User: An arginine sits in a loop at the binding site of this SWIM zinc finger family protein from Allobaculum. How does my minibinder meet it?

Target, possibly a single domain: MSYWGYSSYVSVDEQMPMAEAYIQKARKKGTLIDPVIADDSRRKICSTWWGDAWCRNLERYSFFSNRLPRGRRYVKNGFVLDLQIQKGVIEGLVQGTTRKPYNVVVRIDPLHPNVAARIQERCEFGISSLDALVNGQFPKDLQDLFASKEGLFPGPHEIHFDCSCPDGASMCKHVAAVMYGTALRLEERPLLLFELRGIDPQSLVEKAIENRLEQMLKNADRPSSRILTENVGDLFGI

Starting binder: GKERKKEIIELLKEIIKDLRKLKKGKIINDIIKELVIMAALGAEKALKIYVKAKIKVFKFNGIDEKIIEKMKKLAKLL

Co-folded model of the target and the binder:
Amino acid sequence: MSYWGYSSYVSVDEQMPMAEAYIQKARKKGTLIDPVIADDSRRKICSTWWGDAWCRNLERYSFFSNRLPRGRRYVKNGFVLDLQIQKGVIEGLVQGTTRKPYNVVVRIDPLHPNVAARIQERCEFGISSLDALVNGQFPKDLQDLFASKEGLFPGPHEIHFDCSCPDGASMCKHVAAVMYGTALRLEERPLLLFELRGIDPQSLVEKAIENRLEQMLKNADRPSSRILTENVGDLFGI
Amino acid sequence: GKERKKEIIELLKEIIKDLRKLKKGKIINDIIKELVIMAALGAEKALKIYVKAKIKVFKFNGIDEKIIEKMKKLAKLL
Repeated sequence: MSYWGYSSYVSVDEQMPMAEAYIQKARKKGTLIDPVIADDSRRKICSTWWGDAWCRNLERYSFFSNRLPRGRRYVKNGFVLDLQIQKGVIEGLVQGTTRKPYNVVVRIDPLHPNVAARIQERCEFGISSLDALVNGQFPKDLQDLFASKEGLFPGPHEIHFDCSCPDGASMCKHVAAVMYGTALRLEERPLLLFELRGIDPQSLVEKAIENRLEQMLKNADRPSSRILTENVGDLFGI
Repeated sequence: GKERKKEIIELLKEIIKDLRKLKKGKIINDIIKELVIMAALGAEKALKIYVKAKIKVFKFNGIDEKIIEKMKKLAKLL
């Protein structure tokens, strides 16, 4: 066994050119990437309470190792080159210390159906809370839905990591970077947290639209219920 | 008022049309879907936050400046 196989430090100045070369290669191929772009003038990564709450949820679990600070640094330095989220899966491309970026996959367990049903019921009956969510405002009266034991934020046993890097830790710095990058995505798209936990965000949106249509009809006598649908159809291009 | 909302809708239609002309891919399709959902809900604040974020991503990827300028105009209207 040789300790010569460990480079103890690769500087940001050495990683930045590798990241830039990858980006230029993607541009030449016409391949779009969706990077995590942080405001590097801030000490904190996030500017919203729910982005902060996601980060605090990660940080309260000792099993996520001491690599979280390096993950935050990776996000601030722009090393999460691509981050795509779909139903319970987070896929990240992270510039590490080698030329080829590492592939990170995070799988998050869906909520138990009984828990999911209670959360959906709470959102349906709490229309003001759903409107705030849709408008990019997470009301604090829903904070228990996010951080409780049976809440939307996953516990450590509900999060499963895989990274192509050679680090043997349970959570490497590349996985940590993807988890922090997810906080920034949640700030852009608050309903994404529901999708991560197996709740179809489109069914929540459709219910909110139906409720708005019913209020409009109630206030506007008997107008055509198709007015809003026609406008949405035009935006979709039919 | 109503004039501003009409201008927003017209600009969104132009942006979506331009985005559809780009190569089909998950990222572009997801952006179109999200723009439509937020517009349908009247979620102007959420739409503004999202549009500003995607301007940065479009600049990062070297997307056609004409699309970026329409996105900037949209963000100002919101």

Model: That is the target's Arg189, which forms a salt bridge with the binder's Glu34. The binder's second and third helices supply most of the interface. All structures and outcomes here are a model's predictions, plausible but untested.

User: How would you describe the impact of Lys26→Ala/Phe60→Leu on binding?

Model: Negative, the model predicts. In helix 2, position 26 loses the target's Gln86. In helix 3, Phe60 lies against the target's Ile23, Ile33 and Pro35 and hydrogen-bonds to Arg27 through the backbone, whereas leucine reaches only the target's Ile37. Either loss could be responsible, and the starting design remains the parent.

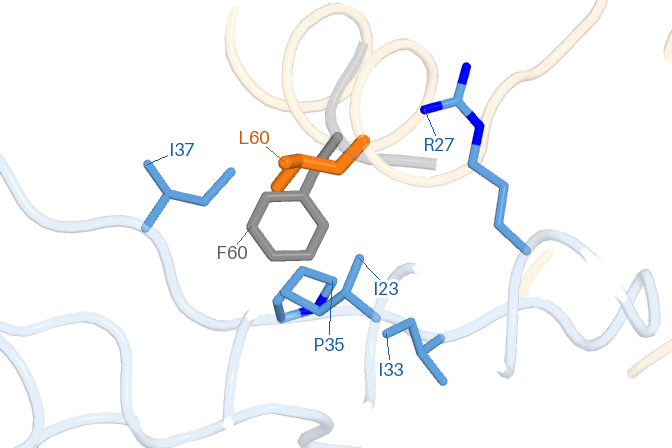
Phe60→Leu near the target's Ile23, Ile33, Pro35 and Ile37, with the old side chain gray, the new one orange and target residues blue. The close-ups each come from a single predicted structure, whose polar contacts are dashed; the description keeps to bonds found in a majority of the models.

User: Can I order Leu41→Ala/Lys56→Arg without worrying about losing binding?

Model: No, predicted binding drops sharply, and the model cannot place this variant reliably. In the parent, Leu41 of helix 2 rests on the target's Val205 and Ile209, and Lys56 of helix 3 on the target's Ile37. Alanine may leave a hydrophobic gap, though the arginine could also contribute.

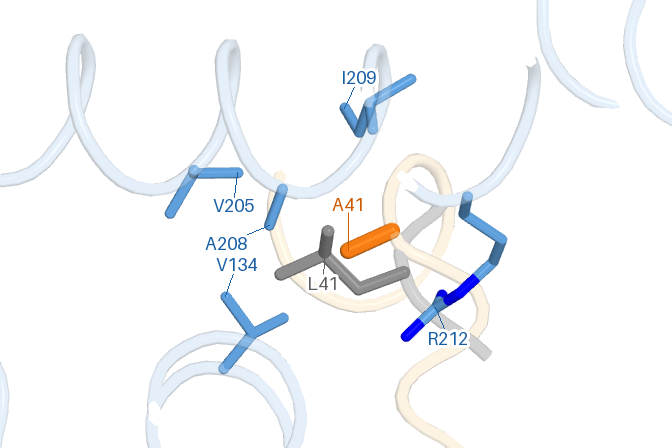
Leu41→Ala beside the target's Val205, Ile209 and Arg212.

User: What's the binding outcome of Ile27→Val/Phe60→Ile?

Model: A large predicted improvement, and this variant becomes the parent. Val27 in helix 2 keeps the target's Leu32, Ile33 and Asp34 but releases Gln84, which the binder's Lys26 picks up. Ile60 keeps the target's Ile23 and Pro35, trades Ile33 for Ile37 and loses the bond to Arg27. Compact, beta-branched side chains may fit this greasy patch better, but neither swap can take the credit alone.

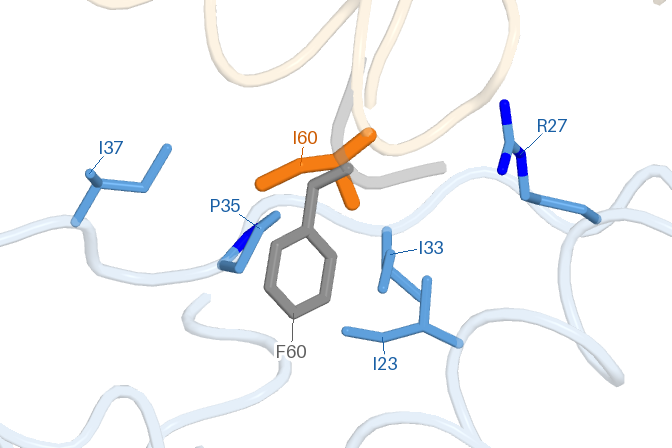
Phe60→Ile among the target's Ile23, Ile33, Pro35 and Ile37.

User: How would Lys26→Arg/Ile37→Tyr affect binding?

Model: Negligibly, in the model, so the parent stays. Arg26 holds the target's Gln84 and adds a salt bridge to Glu91. The binder's Ile37, in helix 2, only grazes the target's Leu191 and Phe236, while tyrosine reaches Gln202. These new contacts bring no net benefit.

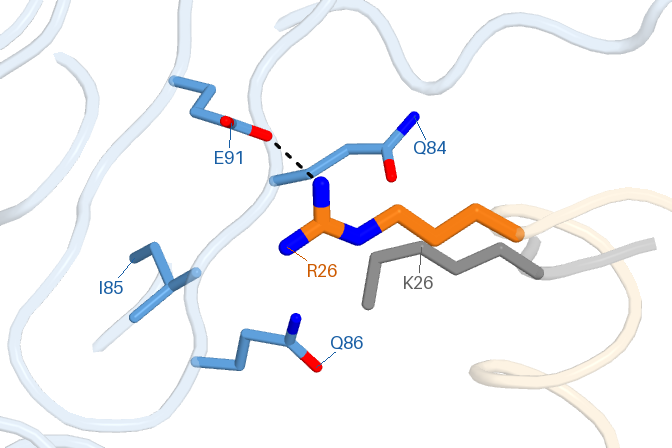
Lys26→Arg near the target's Gln84, Gln86 and Glu91.

User: Can I order Ala43→Gln/Ala53→Tyr without losing binding?

Model: No, binding is expected to drop. Ala43, in the loop after helix 2, sits against the target's Val134. Glutamine instead meets Asn135 and Gly136 and hydrogen-bonds to Leu133's backbone. Tyr53 in helix 3 keeps alanine's contact with the target's Glu188 and bonds to the backbone of its Ile37. The binder shifts, suggesting the extra bulk disturbs the fit.

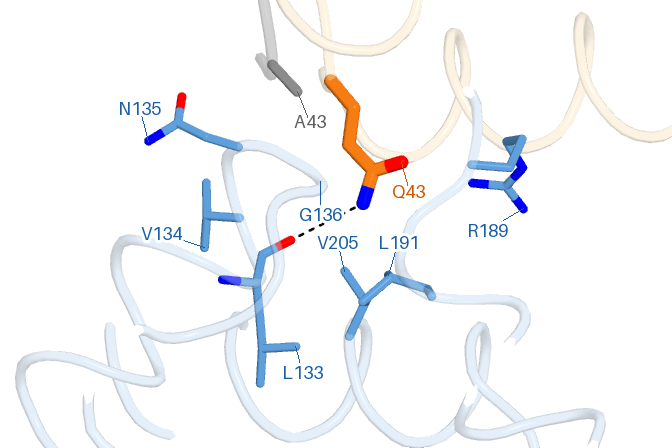
Ala43→Gln beside the target's Leu133, Val134, Asn135 and Gly136.

User: What's the binding outcome of Ile9→Asn/Lys33→Leu?

Model: No meaningful shift in predicted binding. Neither position 9 in helix 1 nor 33 in helix 2 touches the target consistently, before or after. The binder does move, which these contacts don't explain.

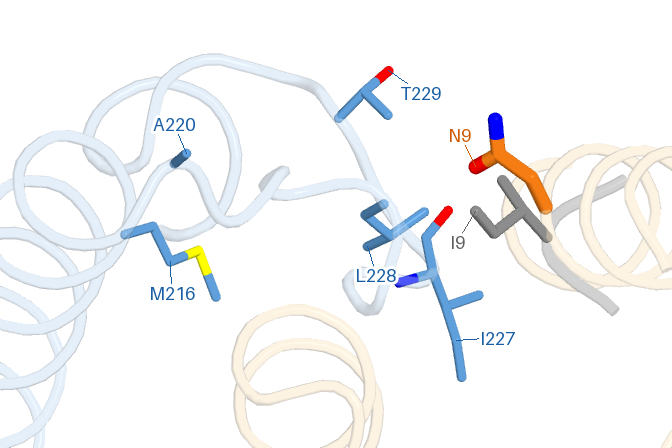
Ile9→Asn, with the target's Met216, Ile227 and Leu228.

User: How would you describe the impact of Lys6→Arg/Ala43→Pro?

Model: Most likely negative for binding. Position 6 in helix 1 makes no lasting contact either way. Pro43 exchanges the target's Val134 for Asn135, and the binder repositions, gaining some contacts but pulling Tyr50 off the target's Arg189 and Ala53 off Glu188. Proline's rigid backbone may reshape the loop.

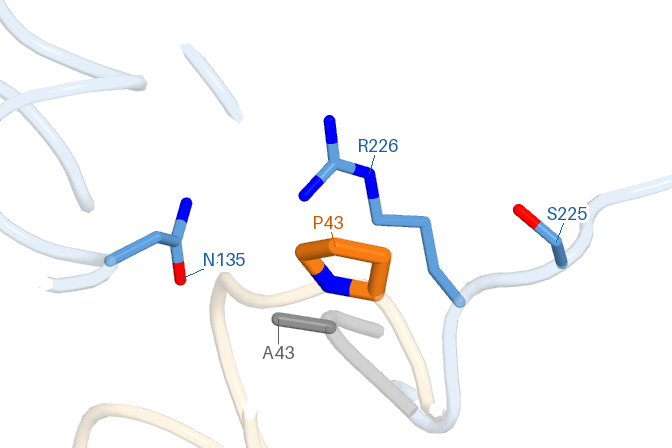
Ala43→Pro near the target's Asn135, with the old binder laid onto the new pose.

User: Can I order Glu34→Asp/Ile60→Val without worrying?

Model: Yes, predicted binding holds steady, though the parent stays. The binder's new aspartate preserves the salt bridge to the target's Arg189. Val60 keeps the target's Ile23 and Pro35, loses Ile37 and regains the backbone bond to Arg27. Both swaps shorten a side chain while preserving its chemistry.

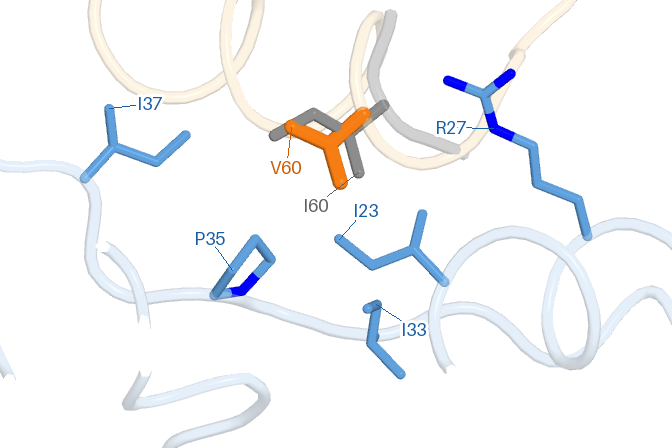
Ile60→Val near the target's Ile23, Arg27, Pro35 and Ile37.

User: What's the binding outcome of Glu34→Leu/Ile49→Met?

Model: A large predicted reduction, with no trustworthy bound arrangement. Leucine cannot form glutamate's salt bridge with the target's Arg189, while Ile49 in helix 3 merely brushes the target's Glu187 in the parent. The missing charge is the likelier cause, but it isn't isolated.

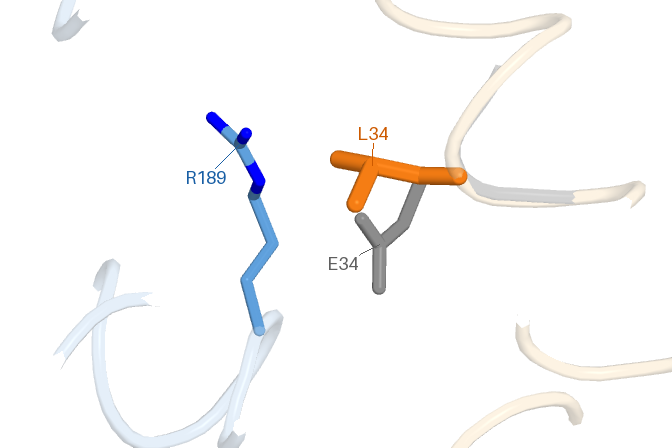
Glu34→Leu beside the target's Arg189, with the variant laid onto the parent's pose.

User: What impact would Ala39→Arg/Ala46→Gly have on binding?

Model: A positive one, the model predicts, making this the new parent. Ala39 in helix 2 has no stable partner, but arginine reaches the target's Gly237 and hydrogen-bonds to its backbone. In helix 3, Ala46 rests on the target's Val134, which glycine only skims. The binder resettles, bringing its Ile37 against the target's Gln202. The new bond, the extra room or both could help.

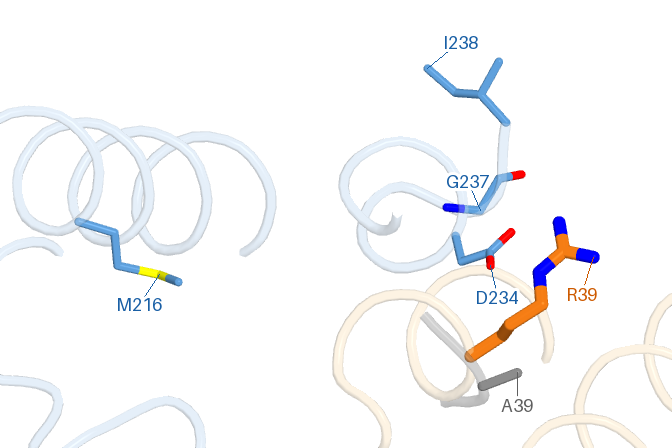
Ala39→Arg near the target's Asp234, Gly237 and Ile238.

User: Can I order Glu10→Asp/Lys26→Arg without losing binding?

Model: Yes, binding is expected to hold, without displacing the parent. Position 10 in helix 1 has no consistent contact in either form. Lys26 now lies against the target's Gln86, and arginine moves to Gln84 on the same strand, apparently an even trade.

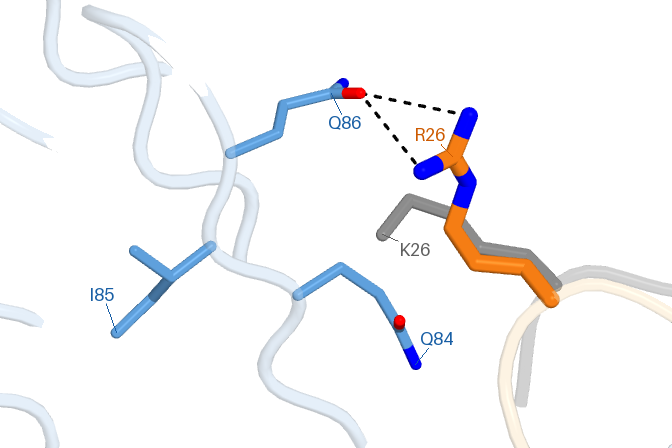
Lys26→Arg beside the target's Gln84, Ile85 and Gln86.

User: What's the binding outcome of Glu34→Met/Gly42→Gln?

Model: A predicted reduction. Methionine still touches the target's Arg189, but the salt bridge is gone. Loop position 42 goes from no stable contact to grazing the target's Arg212 and Leu228. Losing glycine's flexibility may matter, yet both variants lacking an acid at 34 decline while the aspartate variant holds, which points to charge.

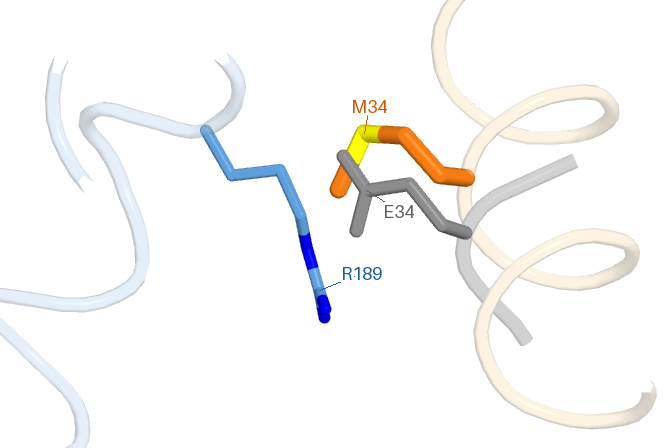
Glu34→Met beside the target's Arg189.

User: How would you describe the impact of Tyr50→Phe/Lys54→Arg?

Model: Negligible for binding, most likely. In helix 3, Phe50 keeps tyrosine's contact with the target's Arg189 but loses Glu188, which the binder's Ile49 takes up. Arg54, like lysine, bridges the target's Asp34 and Glu188 while sitting near the positive Arg185. The ring and the charge both survive, probably explaining the tie.

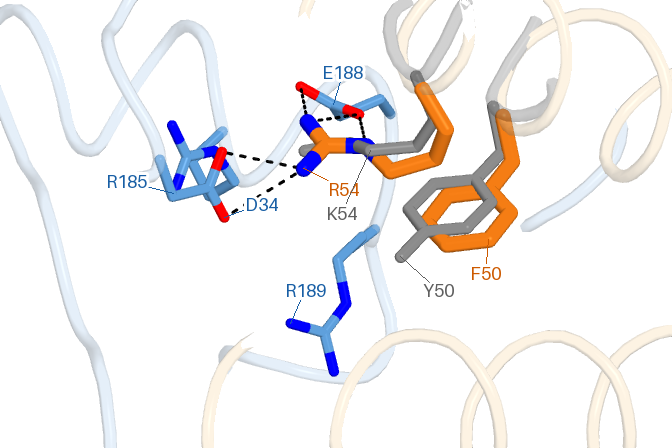
Tyr50→Phe/Lys54→Arg with the target's Asp34, Arg185, Glu188 and Arg189.

User: Can I order Lys2→Ile/Glu10→Asp without worrying?

Model: Yes, modelled binding stays about level. Both helix 1 positions lack lasting target contacts before and after. The binder's Ala40 slips off the target's Phe236 at no evident cost.

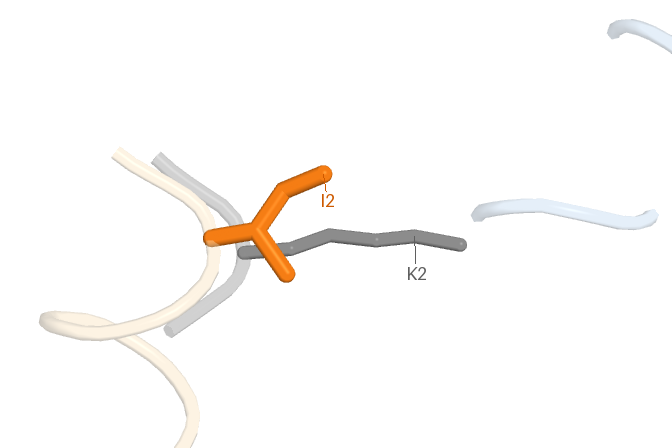
Lys2→Ile, with no target residue close enough to draw.

User: What's the binding outcome of Ala43→Leu/Lys45→Leu?

Model: A reduction, the model predicts. Leu43 keeps the target's Val134 and adds Asp131 and Asn135, placing a greasy group against polar ones. Lys45 in helix 3 lies along the target's Asn135, which leucine scarcely reaches. Every variant replacing Ala43 fares worse, hinting that it should stay small, though each carries a second swap.

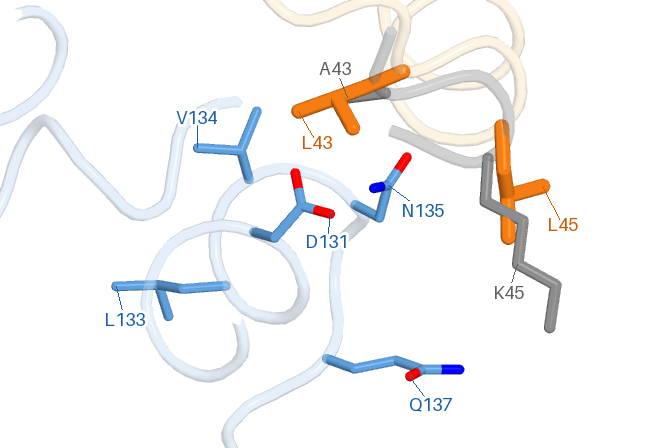
Ala43→Leu/Lys45→Leu near the target's Asp131, Val134 and Asn135.

User: Which design comes out best, and what does this target want?

Model: The best carries Ile27→Val/Ala39→Arg/Ala46→Gly/Phe60→Ile. Its predicted binding is far better than the start's, and the model is confident in its interface.

Final binder: GKERKKEIIELLKEIIKDLRKLKKGKVINDIIKELVIMRALGAEKGLKIYVKAKIKVFKINGIDEKIIEKMKKLAKLL

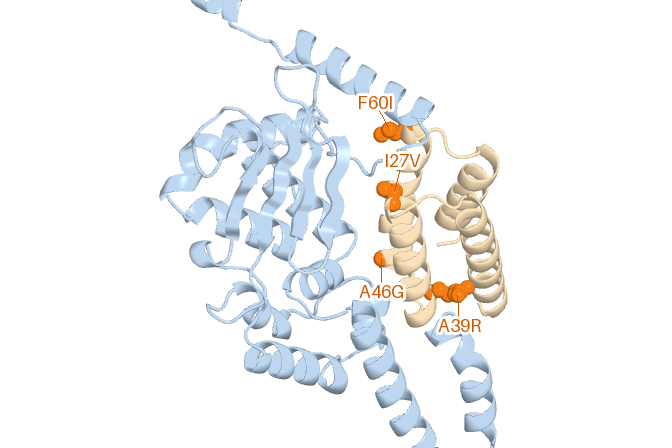
The final complex, with the target pale blue, the binder pale orange and side chains that differ from the start as orange spheres.

The predictions favor compact, branched hydrophobic residues on the target's Ile23 and its Leu32 to Ile37 loop: valine at binder position 27 and isoleucine or valine at 60, supported by Ile28, Val57 and Asn61's hydrogen bond to the target's Ile33 backbone. Leucine at 41 covers the target's Val134 and Val205.

They also favor an acid at binder position 34 and an aromatic ring at 50, both facing the target's Arg189, and a positive charge at 54 between the target's Asp34 and Glu188. Lysine or arginine suits 26, and arginine at 39, reaching the target's Gly237, does well together with glycine at 46.

Since swaps come in pairs, the warnings are inferences: avoid removing the acid at 34, shrinking Leu41, or putting bulk or proline at 43.